# A nanobody against aminodeoxychorismate/anthranilate synthase component II

The target is aminodeoxychorismate/anthranilate synthase component II from Bacteroidota.

Target sequence: MILIVDNFDSFTYNLVDYFNQLGEECEVIRNDISPNVLDKGKYSALVLSPGPGKPEEAGYLMEFIKSFENELPILGICLGHQAIAKYFGADVKKAIKPMHGKLSGIHPLTEDELLEGINQAFNVVRYHSLVVGSLENTLLRPLASSNENENMIFKHQLLPIYGIQYHPEAALTEHGLKILSNWNAMVKRKSEGIENKL

Starting nanobody (both chains are numbered sequentially): QVQLVESGGGLVQAGGSLRLSCAASGFTLSDYSTGWYRQAPGKQRELVAAIAPNGATHYADFVKGRFTISRGNAKNTVYLQMNSLSVEDTAVYYCATALDERPFGLDDLYWGQGTQVTVSS

Here is the predicted structure of the unmutated complex.
Amino acid sequence: MILIVDNFDSFTYNLVDYFNQLGEECEVIRNDISPNVLDKGKYSALVLSPGPGKPEEAGYLMEFIKSFENELPILGICLGHQAIAKYFGADVKKAIKPMHGKLSGIHPLTEDELLEGINQAFNVVRYHSLVVGSLENTLLRPLASSNENENMIFKHQLLPIYGIQYHPEAALTEHGLKILSNWNAMVKRKSEGIENKL
Amino acid sequence: QVQLVESGGGLVQAGGSLRLSCAASGFTLSDYSTGWYRQAPGKQRELVAAIAPNGATHYADFVKGRFTISRGNAKNTVYLQMNSLSVEDTAVYYCATALDERPFGLDDLYWGQGTQVTVSS
Repeated sequence: MILIVDNFDSFTYNLVDYFNQLGEECEVIRNDISPNVLDKGKYSALVLSPGPGKPEEAGYLMEFIKSFENELPILGICLGHQAIAKYFGADVKKAIKPMHGKLSGIHPLTEDELLEGINQAFNVVRYHSLVVGSLENTLLRPLASSNENENMIFKHQLLPIYGIQYHPEAALTEHGLKILSNWNAMVKRKSEGIENKL
Repeated sequence: QVQLVESGGGLVQAGGSLRLSCAASGFTLSDYSTGWYRQAPGKQRELVAAIAPNGATHYADFVKGRFTISRGNAKNTVYLQMNSLSVEDTAVYYCATALDERPFGLDDLYWGQGTQVTVSS
């Protein structure tokens, strides 16, 4: 079961629908519920939704990352991407140009299992005025960027943690379901390994 | 051949200090990200501290301020200085390196054999 932390995002249902298409059950909670009251053993992964404002002002969002960084694979989307970056010591700053639902070209910087079957630049929906910076000073490695060299995807070098700045759950985003499928395949492989060791 | 060997564990009283070492052979440690992990009985293995090739560090929230990760490039060794130890720090401590280009999860890391740390009250 995937835990989705909803940061009061209008499109959290689109994420749920995509994971349901992949055969995954989801539990959705709002960011105003403390991670301390949850049974962590119930979940196979954590997904952090888009949402308004700054990551450090989004209820318990930063505490979810702290509480789960050693427990579950984590995927952060838009606000969730920024929260993960902030948690690991990167900067969150104003974008070169705010994006209000526009299609934008992004391109892979390197190969990764998340990007399996995606070899070329592709168009994504972006809804943000903030981006991450200073990733080179952290354990986060960039995997994709915009044409303006703003980070669009990163991965943690030692933990099963990904961030996506754009909206894979938006209908007009290319490869949205494919990227979530690639991530889910990695989550399933890790869950099988954990069960066998317990 | 690639090898990671942890040392420096042992028995220590609460409030005490230990320095762990992770010596690498067969590869250059500073080319890769390296982490210290720990596993207490009946618990999952958890990241304690990490150091990137460029020297950037990260600490789990539960150990921040008490432990310091560092790297001695001339000795091809990563260290964990542990101060103000408590009974809750009792575990087997492992070092691990991301020798794969892009690891996912703990199964994709290259691991040492571990060193036992036991903190008595």

All structures and binding outcomes here are computed predictions, not measurements.

## CDR1 and CDR3 around target L158

Set against the starting design, the S33->A + L109->H variant is predicted to bind better, and becomes the incumbent. In CDR1, A33 gives up serine's hydrogen bond to target Q157 but still rests against Q157 and L158. In CDR3, H109 packs against target L158 and hydrogen-bonds to its backbone, which leucine's side chain cannot do. Either change could account for the gain.

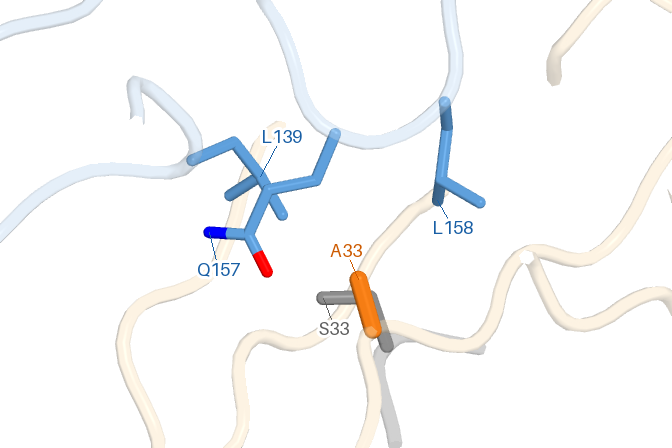
S33->A is shown near target L139, Q157 and L158, with the old side chain gray, the new one orange and the target's residues blue. These views use one predicted model apiece and draw its polar contacts as dashes; some don't hold up in repeat predictions, and the text doesn't count them.

Changing the incumbent by T34->S + G35->I severely impairs predicted binding. Both CDR1 positions originally graze target L158, and the variant has no reliable pose. Isoleucine may not fit where glycine had no side chain, but its effect is not isolated.

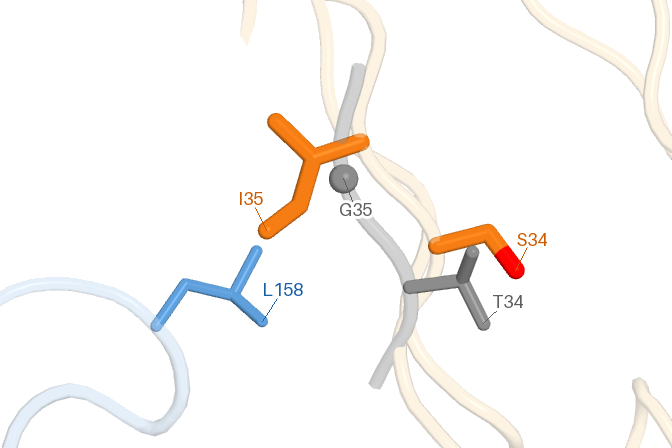
T34->S + G35->I is shown beside target L158.

The N54->Y + F104->Q variant is expected to bind about as strongly as the incumbent, which stays. Binder position 54 loses its hydrogen bond to the target E136 backbone, and Q104 abandons the largely hydrophobic target patch of P73, P160, Y162, M186 and K190. The pose shifts and binder L106 covers part of that patch, perhaps compensating.

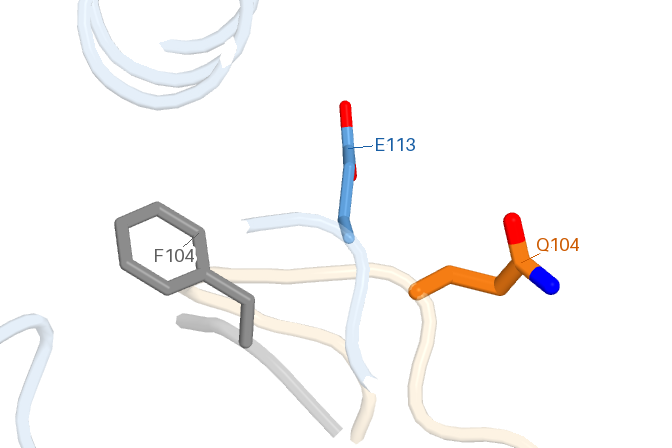
F104->Q is shown near target E113, with the old binder laid onto the new pose.

Compared with the incumbent, A33->W + R102->N is far inferior in modelled binding. Binder A33 had fitted against target Q157 and L158, and binder R102 against target E113. No dependable pose emerges, so crowding by tryptophan is only a plausible explanation.

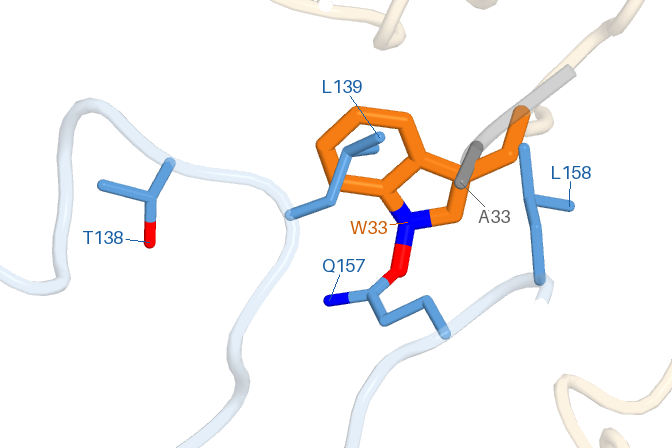
A33->W is shown among target T138, L139, Q157 and L158.

## The binder's loops facing target L139, E113 and K155

With A52->L + A98->V, predicted binding falls sharply. In CDR2, L52 extends beyond target L139 to N137 and T138, while binder position 98 remains peripheral. Binder H58, however, loses its hydrogen bond to target E69 and its packing against Y87. The larger leucine may push CDR2 out of place.

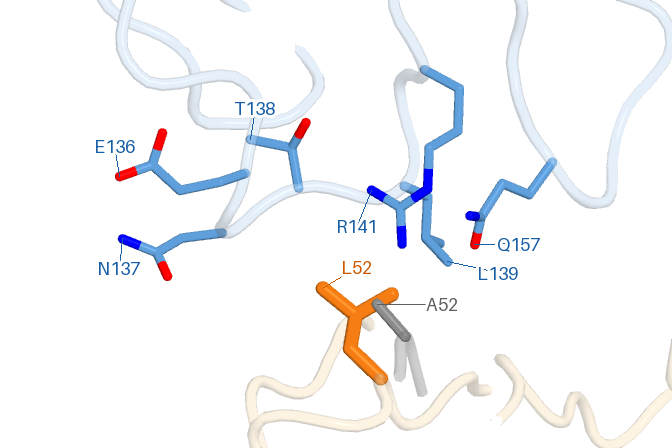
A52->L is shown beside target E136, N137, T138 and L139.

The P103->K + H109->L variant is predicted to bind more strongly than the incumbent, and replaces it. Where proline made only glancing contact, binder K103 forms a salt bridge with target E113 and a backbone hydrogen bond to K155. Binder R102 also gains a backbone hydrogen bond with E113. Restoring binder L109 sacrifices the bond to target L158, so a flexible, positive residue facing the acidic loop seems the likelier benefit.

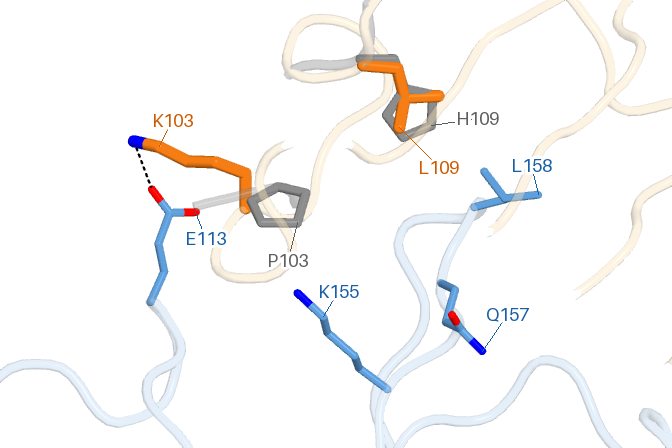
P103->K + H109->L is shown with target E113, K155, Q157 and L158.

Against this new incumbent, A33->W + F104->Y has far inferior computed binding. No trustworthy pose remains to show either position's contacts. Tyrosine adds a hydroxyl where phenylalanine met target P160, Y162 and M186, but suspicion falls more on binder W33, which again accompanies loss of the pose.

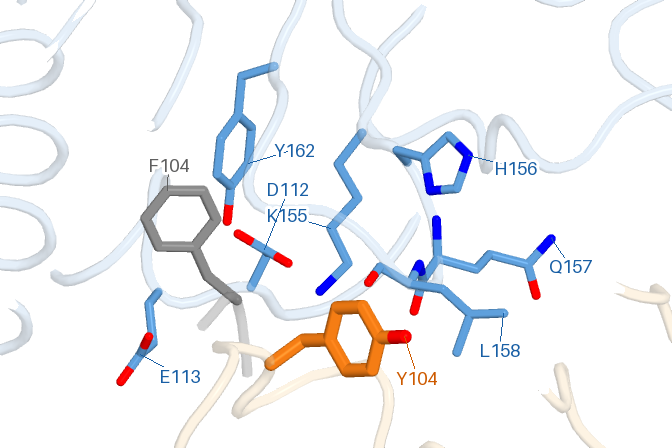
F104->Y is shown near target E113, K155 and Y162, with the variant laid onto the earlier design's pose.

Introducing P53->N + K103->Y greatly impairs predicted binding. Binder position 53 still only brushes target Q157. Y103 hydrogen-bonds to the backbone of target H156, Q157 and L158, but the salt bridge to E113 disappears, as does binder R102's bond to that residue. The new contacts seem a poor substitute for holding the acidic loop.

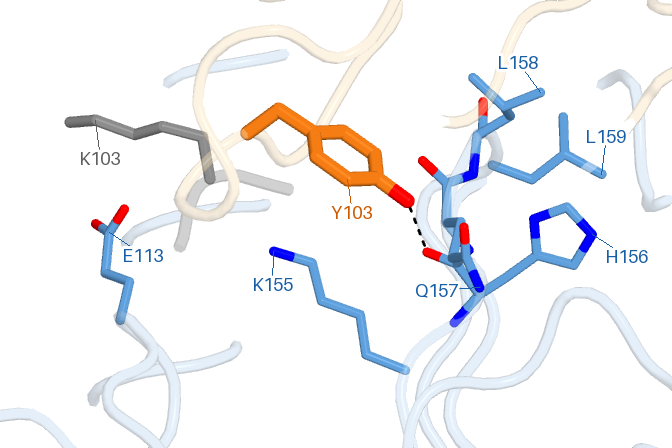
K103->Y is shown with target E113, K155, H156, Q157 and L158.

The T57->S + F104->P variant is expected to bind less strongly than the incumbent. Binder position 57 loses a marginal contact with target L139. Proline forfeits the ring's packing against target P160, Y162 and M186, and binder K103 loses its bond to target K155. This time no other binder residue is seen to take over the patch, which may explain the decline.

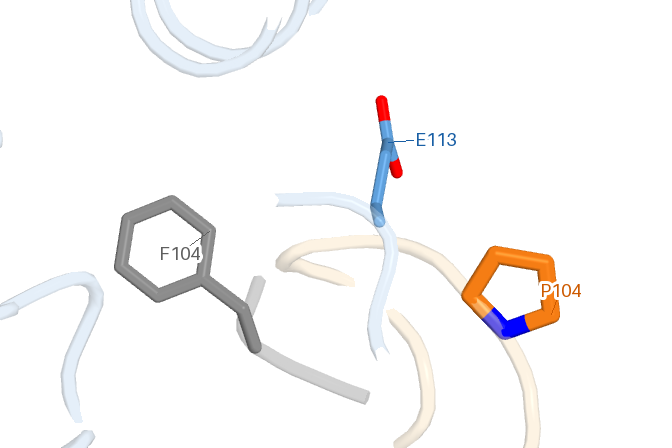
F104->P is shown near target E113, with the old binder superposed on the new pose.

Set against the incumbent, A33->F + P53->Q is predicted to be far inferior. Binder F33 reaches target L139 as well as Q157 and L158, while binder Q53 makes no lasting contact. In CDR2, A52, A56 and H58 lose their holds on target L139, T138 and E69, respectively. Bulk at position 33 may wedge the neighboring loop away.

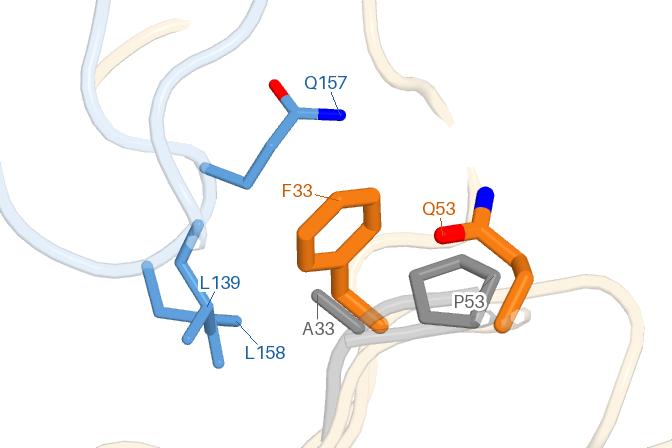
A33->F + P53->Q is shown with target L139, Q157 and L158.

Changing the binder by H58->K + R102->K weakens modelled binding. K58 trades the hydrogen bond to target E69 for one to the Y87 backbone. K102 keeps its backbone bond with target E113 but loses the salt bridge to E111. Lysine preserves arginine's charge without its reach or forked tip, although either change could be responsible.

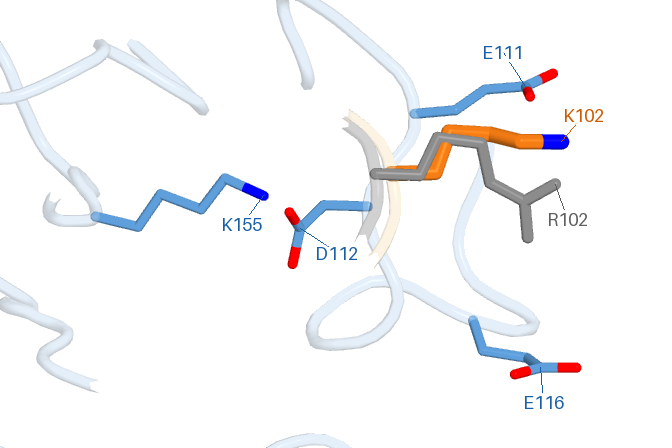
R102->K is shown near target E111, D112, E116 and K155.

## Along CDR3, from target R141 to R189

The E101->P + D108->G variant is predicted to bind more strongly, and becomes the incumbent. Binder P101 loses the salt bridge to target R141 but keeps the packing there and the backbone bond to K155. G108 sheds both a salt bridge with target R189 and an unfavorable approach to the negative E113. Binder F104 gains contact with target P73 and V187 and a backbone bond to E113. Proline's rigidity and glycine's freedom may together seat the loop better.

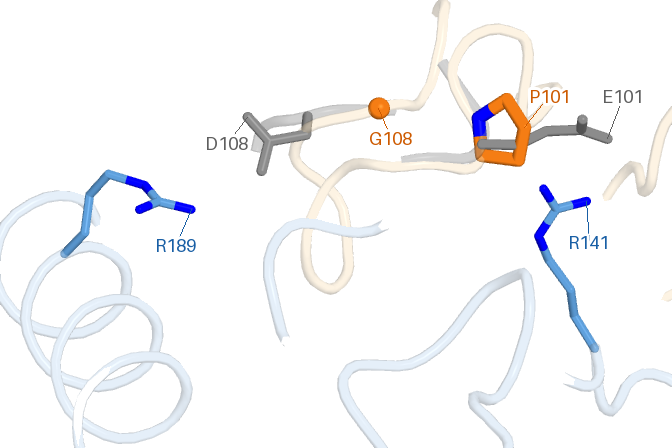
E101->P + D108->G is shown with target R141 and R189.

In computed binding, T57->A + L106->Y is essentially indistinguishable from the incumbent, and is not kept. Binder position 57 still skims target L139, while Y106 gains packing against target L159, P160 and K190. Binder F104 and A56 lose contact with target K190 and T138, respectively, so gains and losses may cancel.

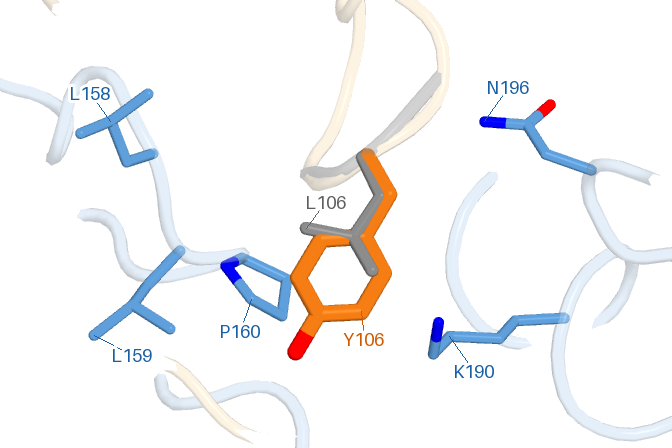
L106->Y is shown beside target L158, L159, P160 and K190.

With K103->P + G105->F, predicted binding declines. P103 leaves target E113 and K155 for L158, L159 and P160, while F105 lies against target E113, M186 and R189. Binder R102 loses its salt bridge to target E111. Added nonpolar contact apparently fails to repay the lost polar interactions.

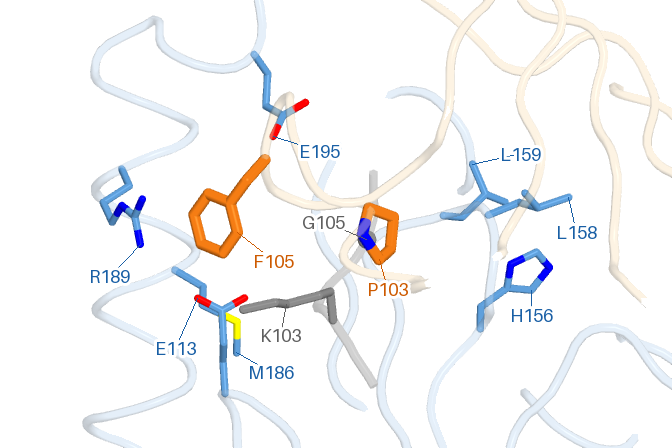
K103->P + G105->F is shown near target E113, L158, L159, M186 and R189, with the old binder laid onto the new pose.

## CDR1 and CDR2 between target L139 and L158

The T34->I + A50->L variant is expected to bind much less strongly than the incumbent. Binder position 34 remains marginal, while L50 reaches target L158 in addition to L139. Binder E46 and A56 lose their packing against target N70 and T138, respectively. Enlarging an interface alanine may again disturb the surrounding fit, though I34 could contribute.

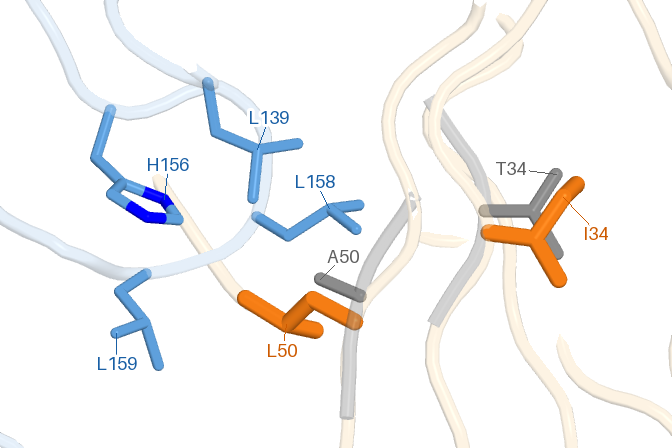
T34->I + A50->L is shown with target L139, H156, L158 and L159.

## The whole interface

The best design carries S33->A + E101->P + P103->K + D108->G and is predicted to bind far better than the start, with a confidently modelled interface.

Final sequence: QVQLVESGGGLVQAGGSLRLSCAASGFTLSDYATGWYRQAPGKQRELVAAIAPNGATHYADFVKGRFTISRGNAKNTVYLQMNSLSVEDTAVYYCATALDPRKFGLDGLYWGQGTQVTVSS

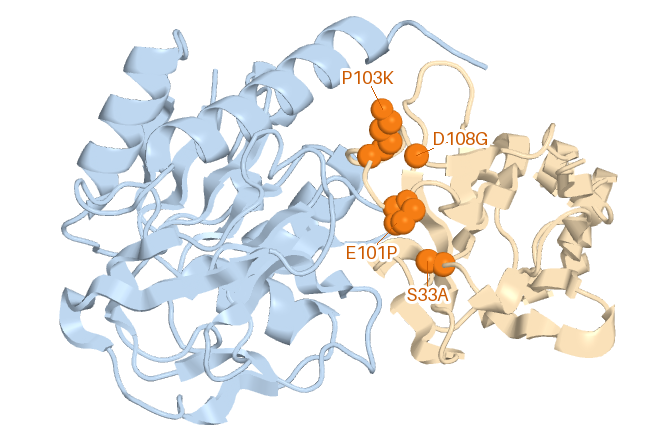
The final complex is shown with the target pale blue, the binder pale orange and the side chains that differ from the start as orange spheres.

The predictions favor small side chains at binder positions 33, 50 and 52, lying close against target Q157, L158 and L139. Around them, binder H58 hydrogen-bonds to target E69 and packs against Y87 and F88. Binder Y37, N54 and the L47 backbone supply hydrogen bonds to target L158, E136 and N70, respectively.

In CDR3, they favor long, positive R102 and K103 facing target E111 and E113, and a hydrophobic F104 on the target patch around P160, Y162 and M186. Binder P101 and G108 are favored as a pair, even at the cost of their predecessors' salt bridges.

Because the changes come in pairs, these preferences remain inferences. They argue against enlarging the alanines at 33, 50 and 52, loosening the hold on the target's acidic loop, or leaving its hydrophobic patch uncovered. Extra contacts bring little predicted benefit when they displace the ones already holding the interface together.